Interviewer: The target is an AcrR family DNA-binding transcriptional regulator from Actinomycetes.

Target sequence: MSSPEPATPAEPARRPRGRPRDPGAEGRILDAALEEYGERGWSGFTMDAVARRAGVGKSTVYLRWQDKDSLLIDAVDARTGGIEDVDTGSFRGDLVELSANLFRHYLDPAGWATLRLAVDAAASPSALGTFSARVAEQHTAAVLAIVGRAVARGEATSDLPPAPLVFSLYGAVTMQTLTLSGSDRQLPDAEIRRRVTELVDFLLR

Starting minibinder: DGVAKFGGYLDEALAEGHDDVILFLAKGYKEMLETHRENRARHGDPLTPEERAENERLIARAERIIREARERLRRARAQ

Modelled complex:
């Protein structure tokens, strides 16, 4: 197989796949998928364009992913780990750290793709709906864990409803990052933390 | 996945024996399990028979934990 791409070590194609893997190809494909999706949206996102951007043959992409849905989902999953794993020892500290992690994430291609994917899933009934629902489950689980620890420390009551807190934190950080453009998206970490601290302090009044 | 990770948090709370925390986490876990089943069905990817059996087992476990934590809390208040 043999669409030659510059700088790929892909020597594909015979035993289906006992050939030496290009150890960077999957990473390049996933990064290219995030970039392509972030630029083009769902309707403009194609597996062929991802292959071109990644510098790999089309067959390399189609061997691993049956369709663009599964490619995009894997790309977002691969670049999203650990963001909601917070435990600072206090309710306020946990909310500040979670919000800061989310803010930083939404400024990166994977976080941007996650936000865009939520919009596209809401606008169109598609296979992205299952993935979007799974992301919401992760948000809920993270906040439930934070509140559970706060209840254990006497910082919150056991009847606190978590859904409004989830929507308030994620929604506010989402809106703040969506209003940034160009060089404004290169915020110093201190400014990110200042903004999320103000948000959390407002919510906890 | 978020559902599985949250089950681990409930297990930790059970080992520590704080009934208010156990109750809060078990109710949240049950609701997450129910919502997960509903979301899978809504999006055309219903639970397989094996996944459904495990989901039902975990919901039943959460329900037992809720009942027991409520009873322990009720008894502690009566004392």
């Amino acid at each position: 197989m043999s669409s030659p791409e510059p700088a790929t070590p892909a020597e594909p194609a015979r035993r289906p796949r006992g050939r030496p893997r290009d150890p960077g190809a999957e990473g390049r494909i996933l990064d290219a998928a995030l970039e392509e999706y972030g630029e083009r949206g769902w309707s403009g996102f194609t597996m062929d364009a991802v292959a071109r951007r990644a510098g790999v043959g089309k067959s390399t992409v189609y061997l691993r992913w049956q369709d663009k849905d599964s490619l995009l989902i894997d790309a977002v999953d691969a670049r999203t780990g650990g963001i909601e794993d917070v435990d600072t020892g206090s309710f306020r500290g946990d909310l500040v750290e979670l919000s800061a992690n989310l803010f930083r994430h939404y400024l990166d291609p994977a976080g941007w793709a996650t936000l865009r994917l939520a919009v596209d899933a809401a606008a169109s009934p598609s296979a992205l709906g299952t993935f979007s629902a799974r992301v919401a489950e992760q948000h809920t689980a993270a906040v439930l864990a934070i509140v559970g620890r706060a209840v254990a420390r006497g910082e919150a009551t056991s009847d606190l409803p978590p859904a409004p807190l989830v929507f308030s934190l994620y929604g506010a950080v989402t809106m703040q990052t969506l209003t940034l453009s160009g060089s404004d998206r290169q915020l110093p970490d201190a400014e990110i933390r200042r903004r999320v601290t103000e948000l959390v302090d407002f919510l906890l009044r | 996945d978020g559902v599985a990770k949250f089950g681990g948090y409930l297990d930790e709370a059970l080992a520590e024996g704080h009934d208010d925390v156990i109750l809060f986490l078990a109710k949240g876990y049950k609701e997450m399990l129910e919502t997960h089943r509903e979301n899978r069905a809504r999006h055309g990817d219903p639970l397989t028979p094996e996944e459904r059996a495990e989901n039902e087992r975990l919901i039943a476990r959460a329900e037992r934990i809720i009942r027991e934590a409520r009873e322990r809390l009720r008894r502690a208040r009566a004392q």

All structures and binding outcomes here come from computed predictions rather than measurements.

Is the binder mutation H43F predicted to improve on the starting design?

Designer: Yes, a predicted improvement, and it carries forward. On the binder's second helix, His43 lies against target Gly129 and Thr130. Phe43 meets Pro125, Gly129 and Ala133, while binder Met32 gains target Glu137 and Thr140. A less polar ring probably suits this patch of small residues.

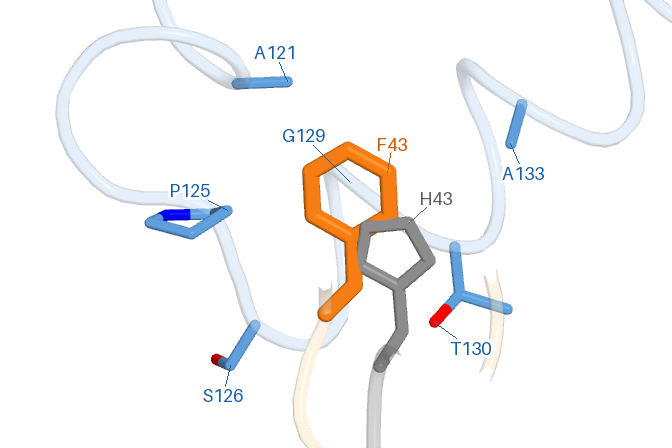
H43F near target Pro125, Gly129, Thr130 and Ala133, with the old side chain gray, the new one orange and target residues blue. In every panel, a dashed line is a polar contact in that particular model; the text follows the consensus of the predictions, so the two can differ.

Interviewer: Does V21A help or hurt?

Designer: It helps predicted binding and is kept. Like valine, Ala21 on the second helix touches target Val151 and Ala152. Binder His18 now reaches Ala152 too, and binder Leu25 reaches target Gly148, suggesting that a smaller side chain lets the helices settle closer.

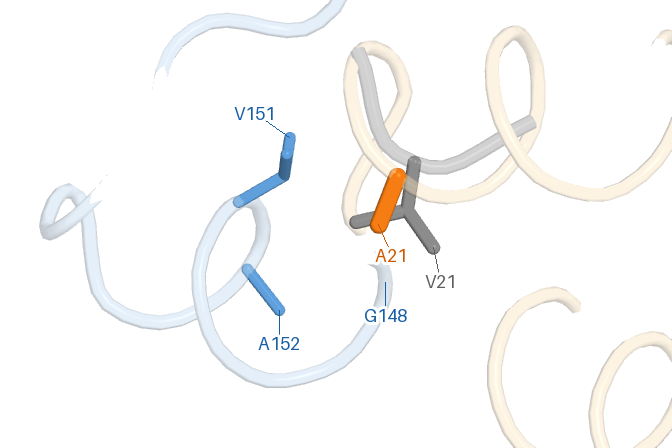
V21A beside target Gly148, Val151 and Ala152.

Interviewer: If we swap in G8A, L25W and H36R, does the binder hold on any differently?

Designer: Yes, its predicted hold is far weaker, with no reliable placement on the target. Beforehand, binder Gly8 has no steady contact, Leu25 meets target Gly148, and His36 hydrogen-bonds to target Glu137. Tryptophan may be too bulky, but the mutations' effects cannot be separated.

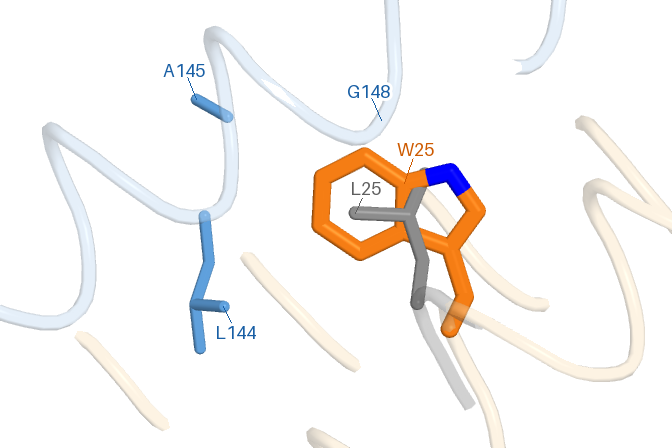
L25W beside target Leu144, Ala145 and Gly148.

Interviewer: How does binding shift, if at all, with F6V, Y9F and D20E?

Designer: It shifts upward in the prediction, making this the best design so far. On the first helix, Val6 keeps target Ala141 and Leu144, and Phe9 keeps Ala145. On the second, Asp20 only grazes the target, whereas the longer Glu20 hydrogen-bonds to its loop residue Ser158.

Binder Lys27 also bonds to that serine's backbone, and Leu25 gains target Leu144, although Ala21 loses target Val151 and Met32 loses target Ala141. This variant alone cannot divide the credit.

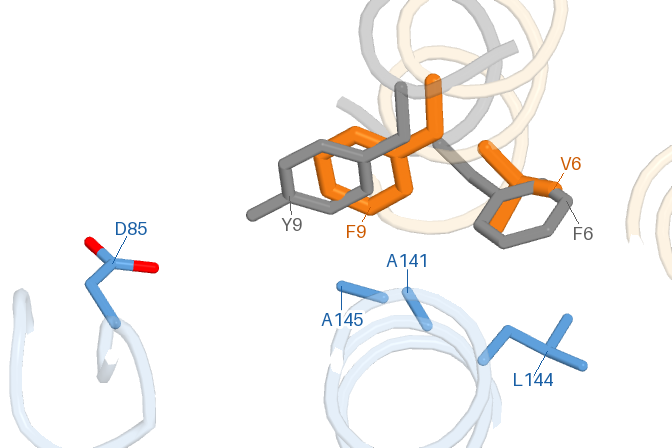
F6V and Y9F with target Asp85, Ala141, Leu144 and Ala145.

Interviewer: Is the F24Q variant a stronger binder than the best design so far, or a weaker one?

Designer: A far weaker one, as modelled. Binder Phe24, on the second helix, spans target Leu144, Val147, Gly148, Ser158 and Pro162. Glutamine yields no dependable bound structure, probably because a polar amide cannot replace a broad ring on this largely nonpolar surface.

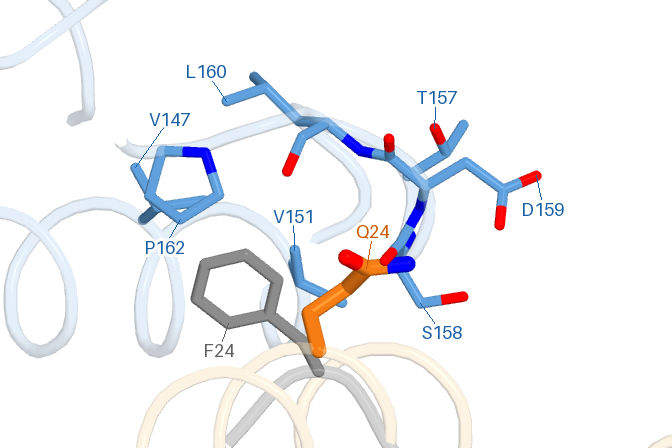
F24Q overlaid on the earlier design's pose, near target Val147, Ser158 and Pro162.

Interviewer: Is A21I predicted to be an improvement?

Designer: No, a large step backward in predicted binding. Binder Ala21 rests against target Ala152, and with isoleucine the binder's position becomes uncertain. The branched side chain likely needs more room than this spot offers.

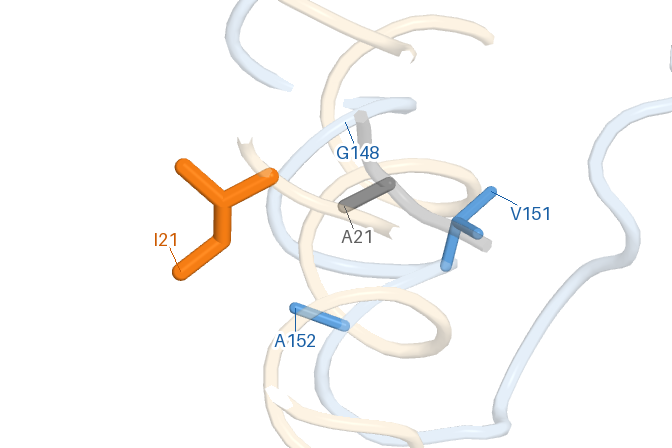
A21I overlaid on the earlier design's pose, near target Gly148, Val151 and Ala152.

Interviewer: Does A21L help or hurt?

Designer: It hurts predicted binding badly. Leu21 touches target Gly148 instead of Ala152, and binder Leu25 loses target Leu144 and Gly148. Since valine, isoleucine and leucine all trail alanine, bulk here seems to prop the helices apart.

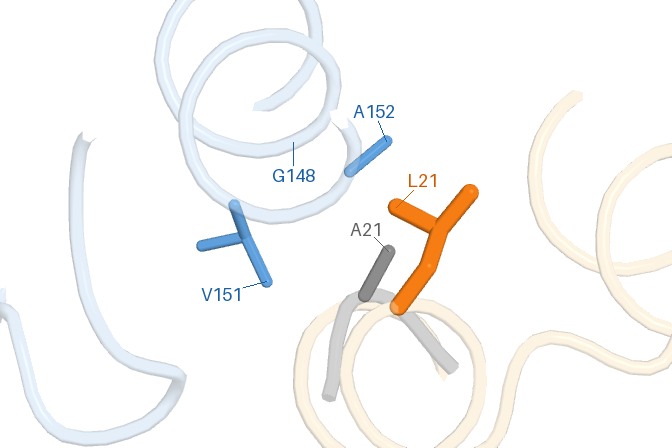
A21L beside target Gly148, Val151 and Ala152.

Interviewer: With F9I, does the binder hold on any differently?

Designer: Yes, it is expected to lose much of its hold. Binder Phe9 covers target Ala145, while the isoleucine variant has no trustworthy placement. Tyrosine also makes that contact, so a flat ring may matter more than hydrophobicity alone.

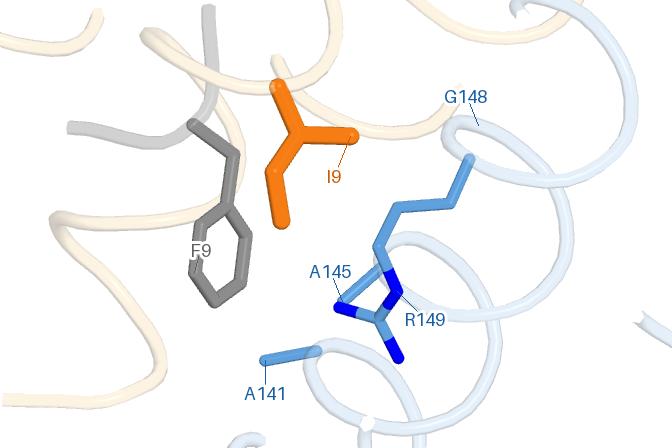
F9I near target Ala141, Ala145, Gly148 and Arg149.

Interviewer: How does binding shift with E20V?

Designer: Sharply downward, by prediction. Valine's side chain cannot make binder Glu20's hydrogen bond to target Ser158. That is a plausible cause, though the new complex is too uncertain to show its contacts.

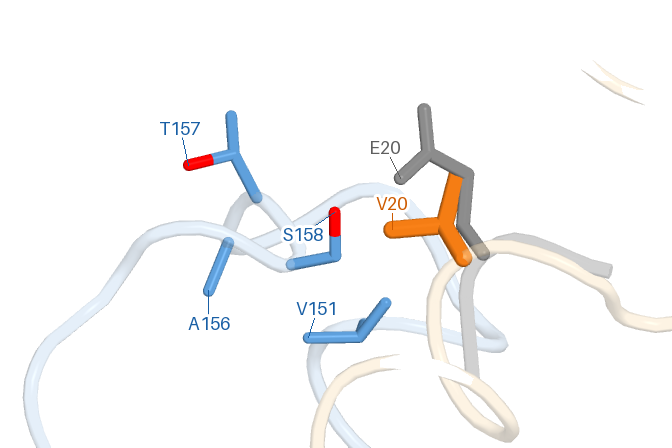
E20V overlaid on the earlier design's pose, near target Val151, Thr157 and Ser158.

Interviewer: Which describes the V6F variant, stronger or weaker?

Designer: Much weaker in the prediction. Either residue touches target Ala141 and Leu144. With phenylalanine, binder Ala21 regains target Val151 and Met32 regains target Ala141, but Leu25 loses target Leu144 and Lys27 loses its bond to target Ser158. This reversal shows that Val6 matters in the current design, perhaps because a ring changes how the second helix sits.

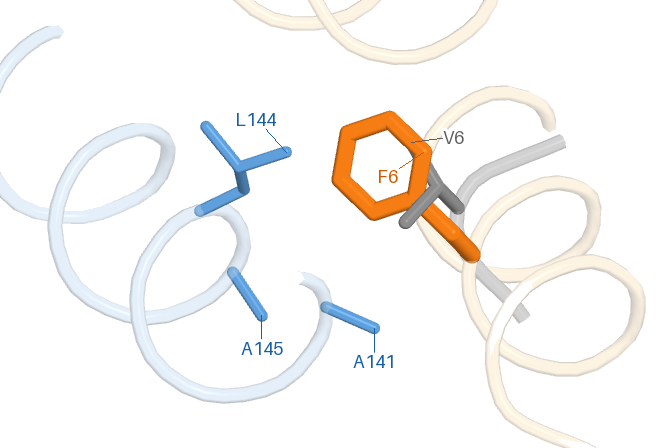
V6F beside target Ala141, Leu144 and Ala145.

Interviewer: Are F9N, E20R and H36N together an improvement?

Designer: No, a large predicted setback, with no credible bound arrangement. They replace the binder's ring on target Ala145 and its hydrogen-bonding side chains at target Ser158 and Glu137. Any of these changes could be responsible.

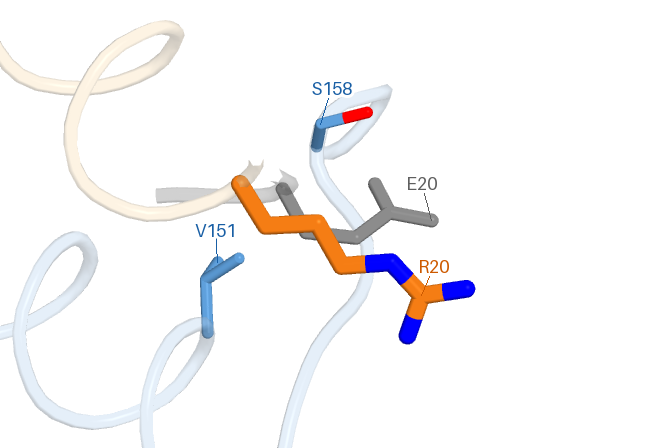
E20R overlaid on the earlier design's pose, near target Val151 and Ser158.

Interviewer: Does F43H help or hurt?

Designer: It hurts modelled binding greatly. In the best design so far, Phe43 lies on target Gly129 and Thr130, and histidine keeps only Gly129. Binder Leu25 and His36 also lose their packing against target Leu144 and Glu137, respectively. Again, the smaller, more polar ring appears to fit less well.

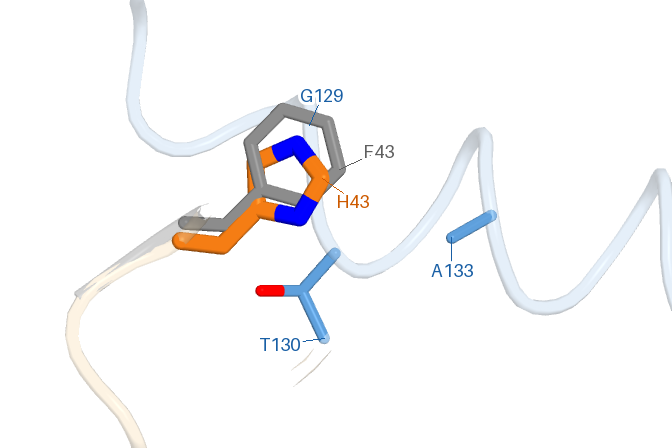
F43H beside target Gly129, Thr130 and Ala133.

Interviewer: If we swap in H36Y, does the hold change?

Designer: Not really; it is predicted to be about the same, so His36 stays. That second-helix histidine rests against target Glu137 and hydrogen-bonds to it, whereas tyrosine only brushes it. Binder Phe43 also loses target Thr130. The contacts don't explain the tie, but the hydrogen bond appears dispensable.

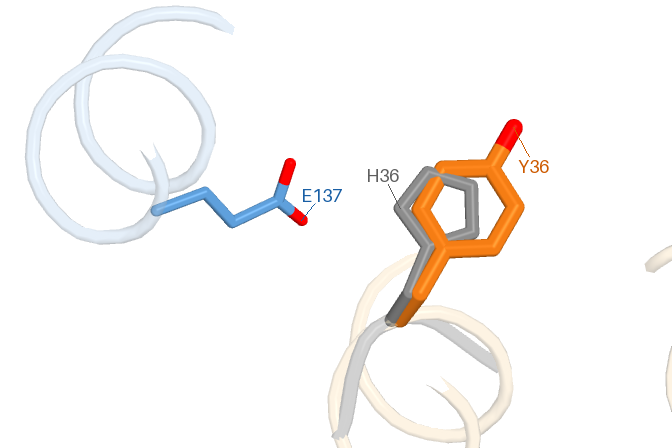
H36Y beside target Glu137.

Interviewer: How does binding shift with F24Y, K27T and F43L?

Designer: Predicted binding falls steeply, and the binder's placement is unresolved. Tyr24 brings a hydroxyl to the patch around target Val147, Thr27 may be too short to reach target Ser158, and Leu43 removes the ring over target Gly129 and Thr130. None can be singled out.

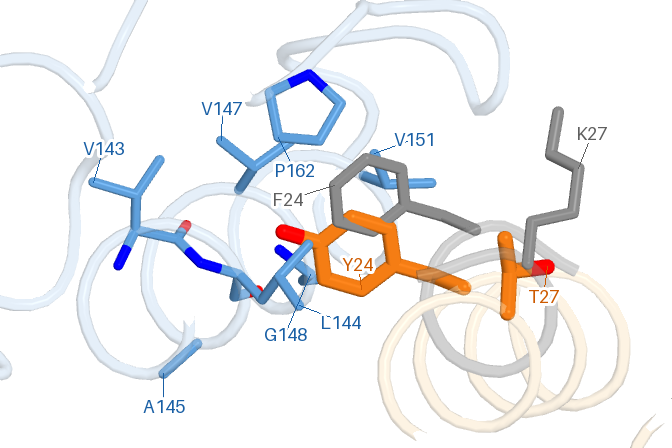
F24Y and K27T overlaid on the earlier design's pose, near target Leu144, Val147 and Pro162.

Interviewer: Do L23F, F24Y and N39Y make a stronger binder or a weaker one?

Designer: A far weaker one, as computed, with no reliable complex. Beforehand, binder Leu23 skims target Ser158, Phe24 covers the nonpolar patch, and Asn39 meets target Ala133. Both variants containing F24Y fare poorly, which suggests a cost for burying its hydroxyl, but neither isolates it.

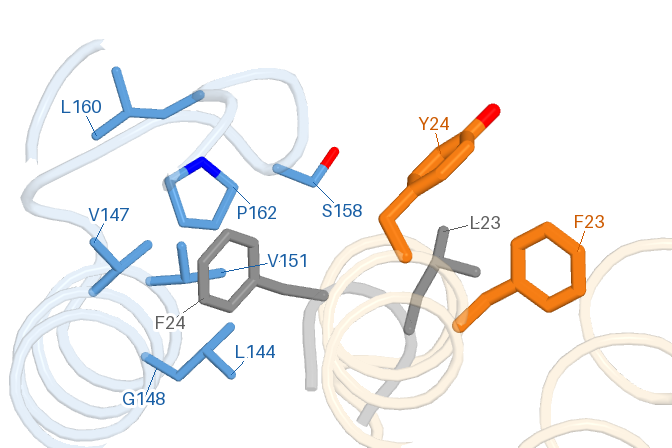
F24Y and L23F near target Leu144, Val147, Ser158 and Pro162.

Interviewer: Is F43Y predicted to be an improvement?

Designer: No, roughly equal in the prediction, so Phe43 stays. Tyrosine keeps target Gly129 and loses Thr130. Histidine does likewise yet fares far worse, so a six-membered ring may matter more than the Thr130 contact.

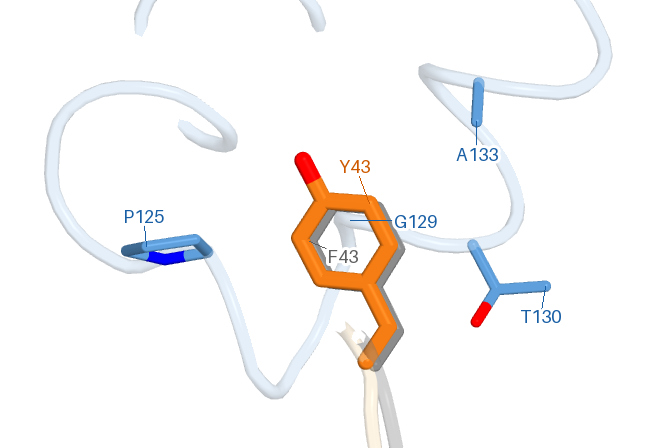
F43Y near target Pro125, Gly129, Thr130 and Ala133.

Interviewer: Which design is best overall?

Designer: The one carrying F6V, Y9F, D20E, V21A and H43F. Its predicted binding is far better than the starting design's, and its interface is modelled with confidence.

Final sequence: DGVAKVGGFLDEALAEGHDEAILFLAKGYKEMLETHRENRARFGDPLTPEERAENERLIARAERIIREARERLRRARAQ

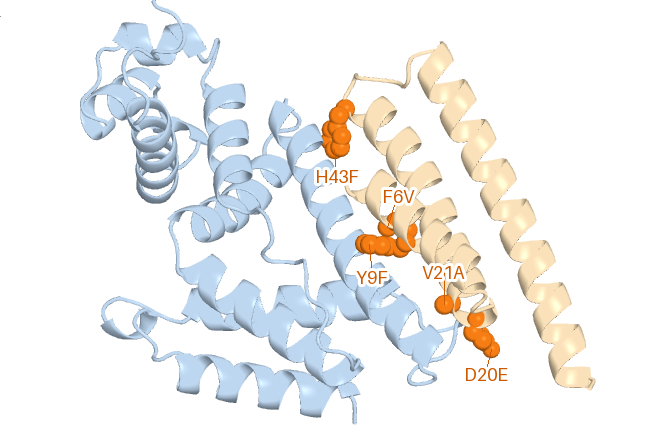
The final complex, with the target pale blue, the binder pale orange and side chains that differ from the start as orange spheres.

Interviewer: What does this target want from a binder?

Designer: The predictions favor close nonpolar packing along the target helix from Ala141 to Ala152. On the binder, that means aromatic Phe9 and Phe24, compact Val6 and tiny Ala21, with Leu25 and Met32 adding contacts. Over target Gly129, they favor phenylalanine or tyrosine at binder position 43.

Among polar contacts, they favor binder Glu20 reaching target Ser158. Binder Lys27's backbone bond there and Lys5's salt bridge to target Asp85 are present but untested individually, and position 36 accepts histidine or tyrosine.

The binder changes to avoid, by these predictions, are extra bulk at 6 or 21, isoleucine at 9, valine at 20, glutamine and possibly tyrosine at 24, and histidine at 43.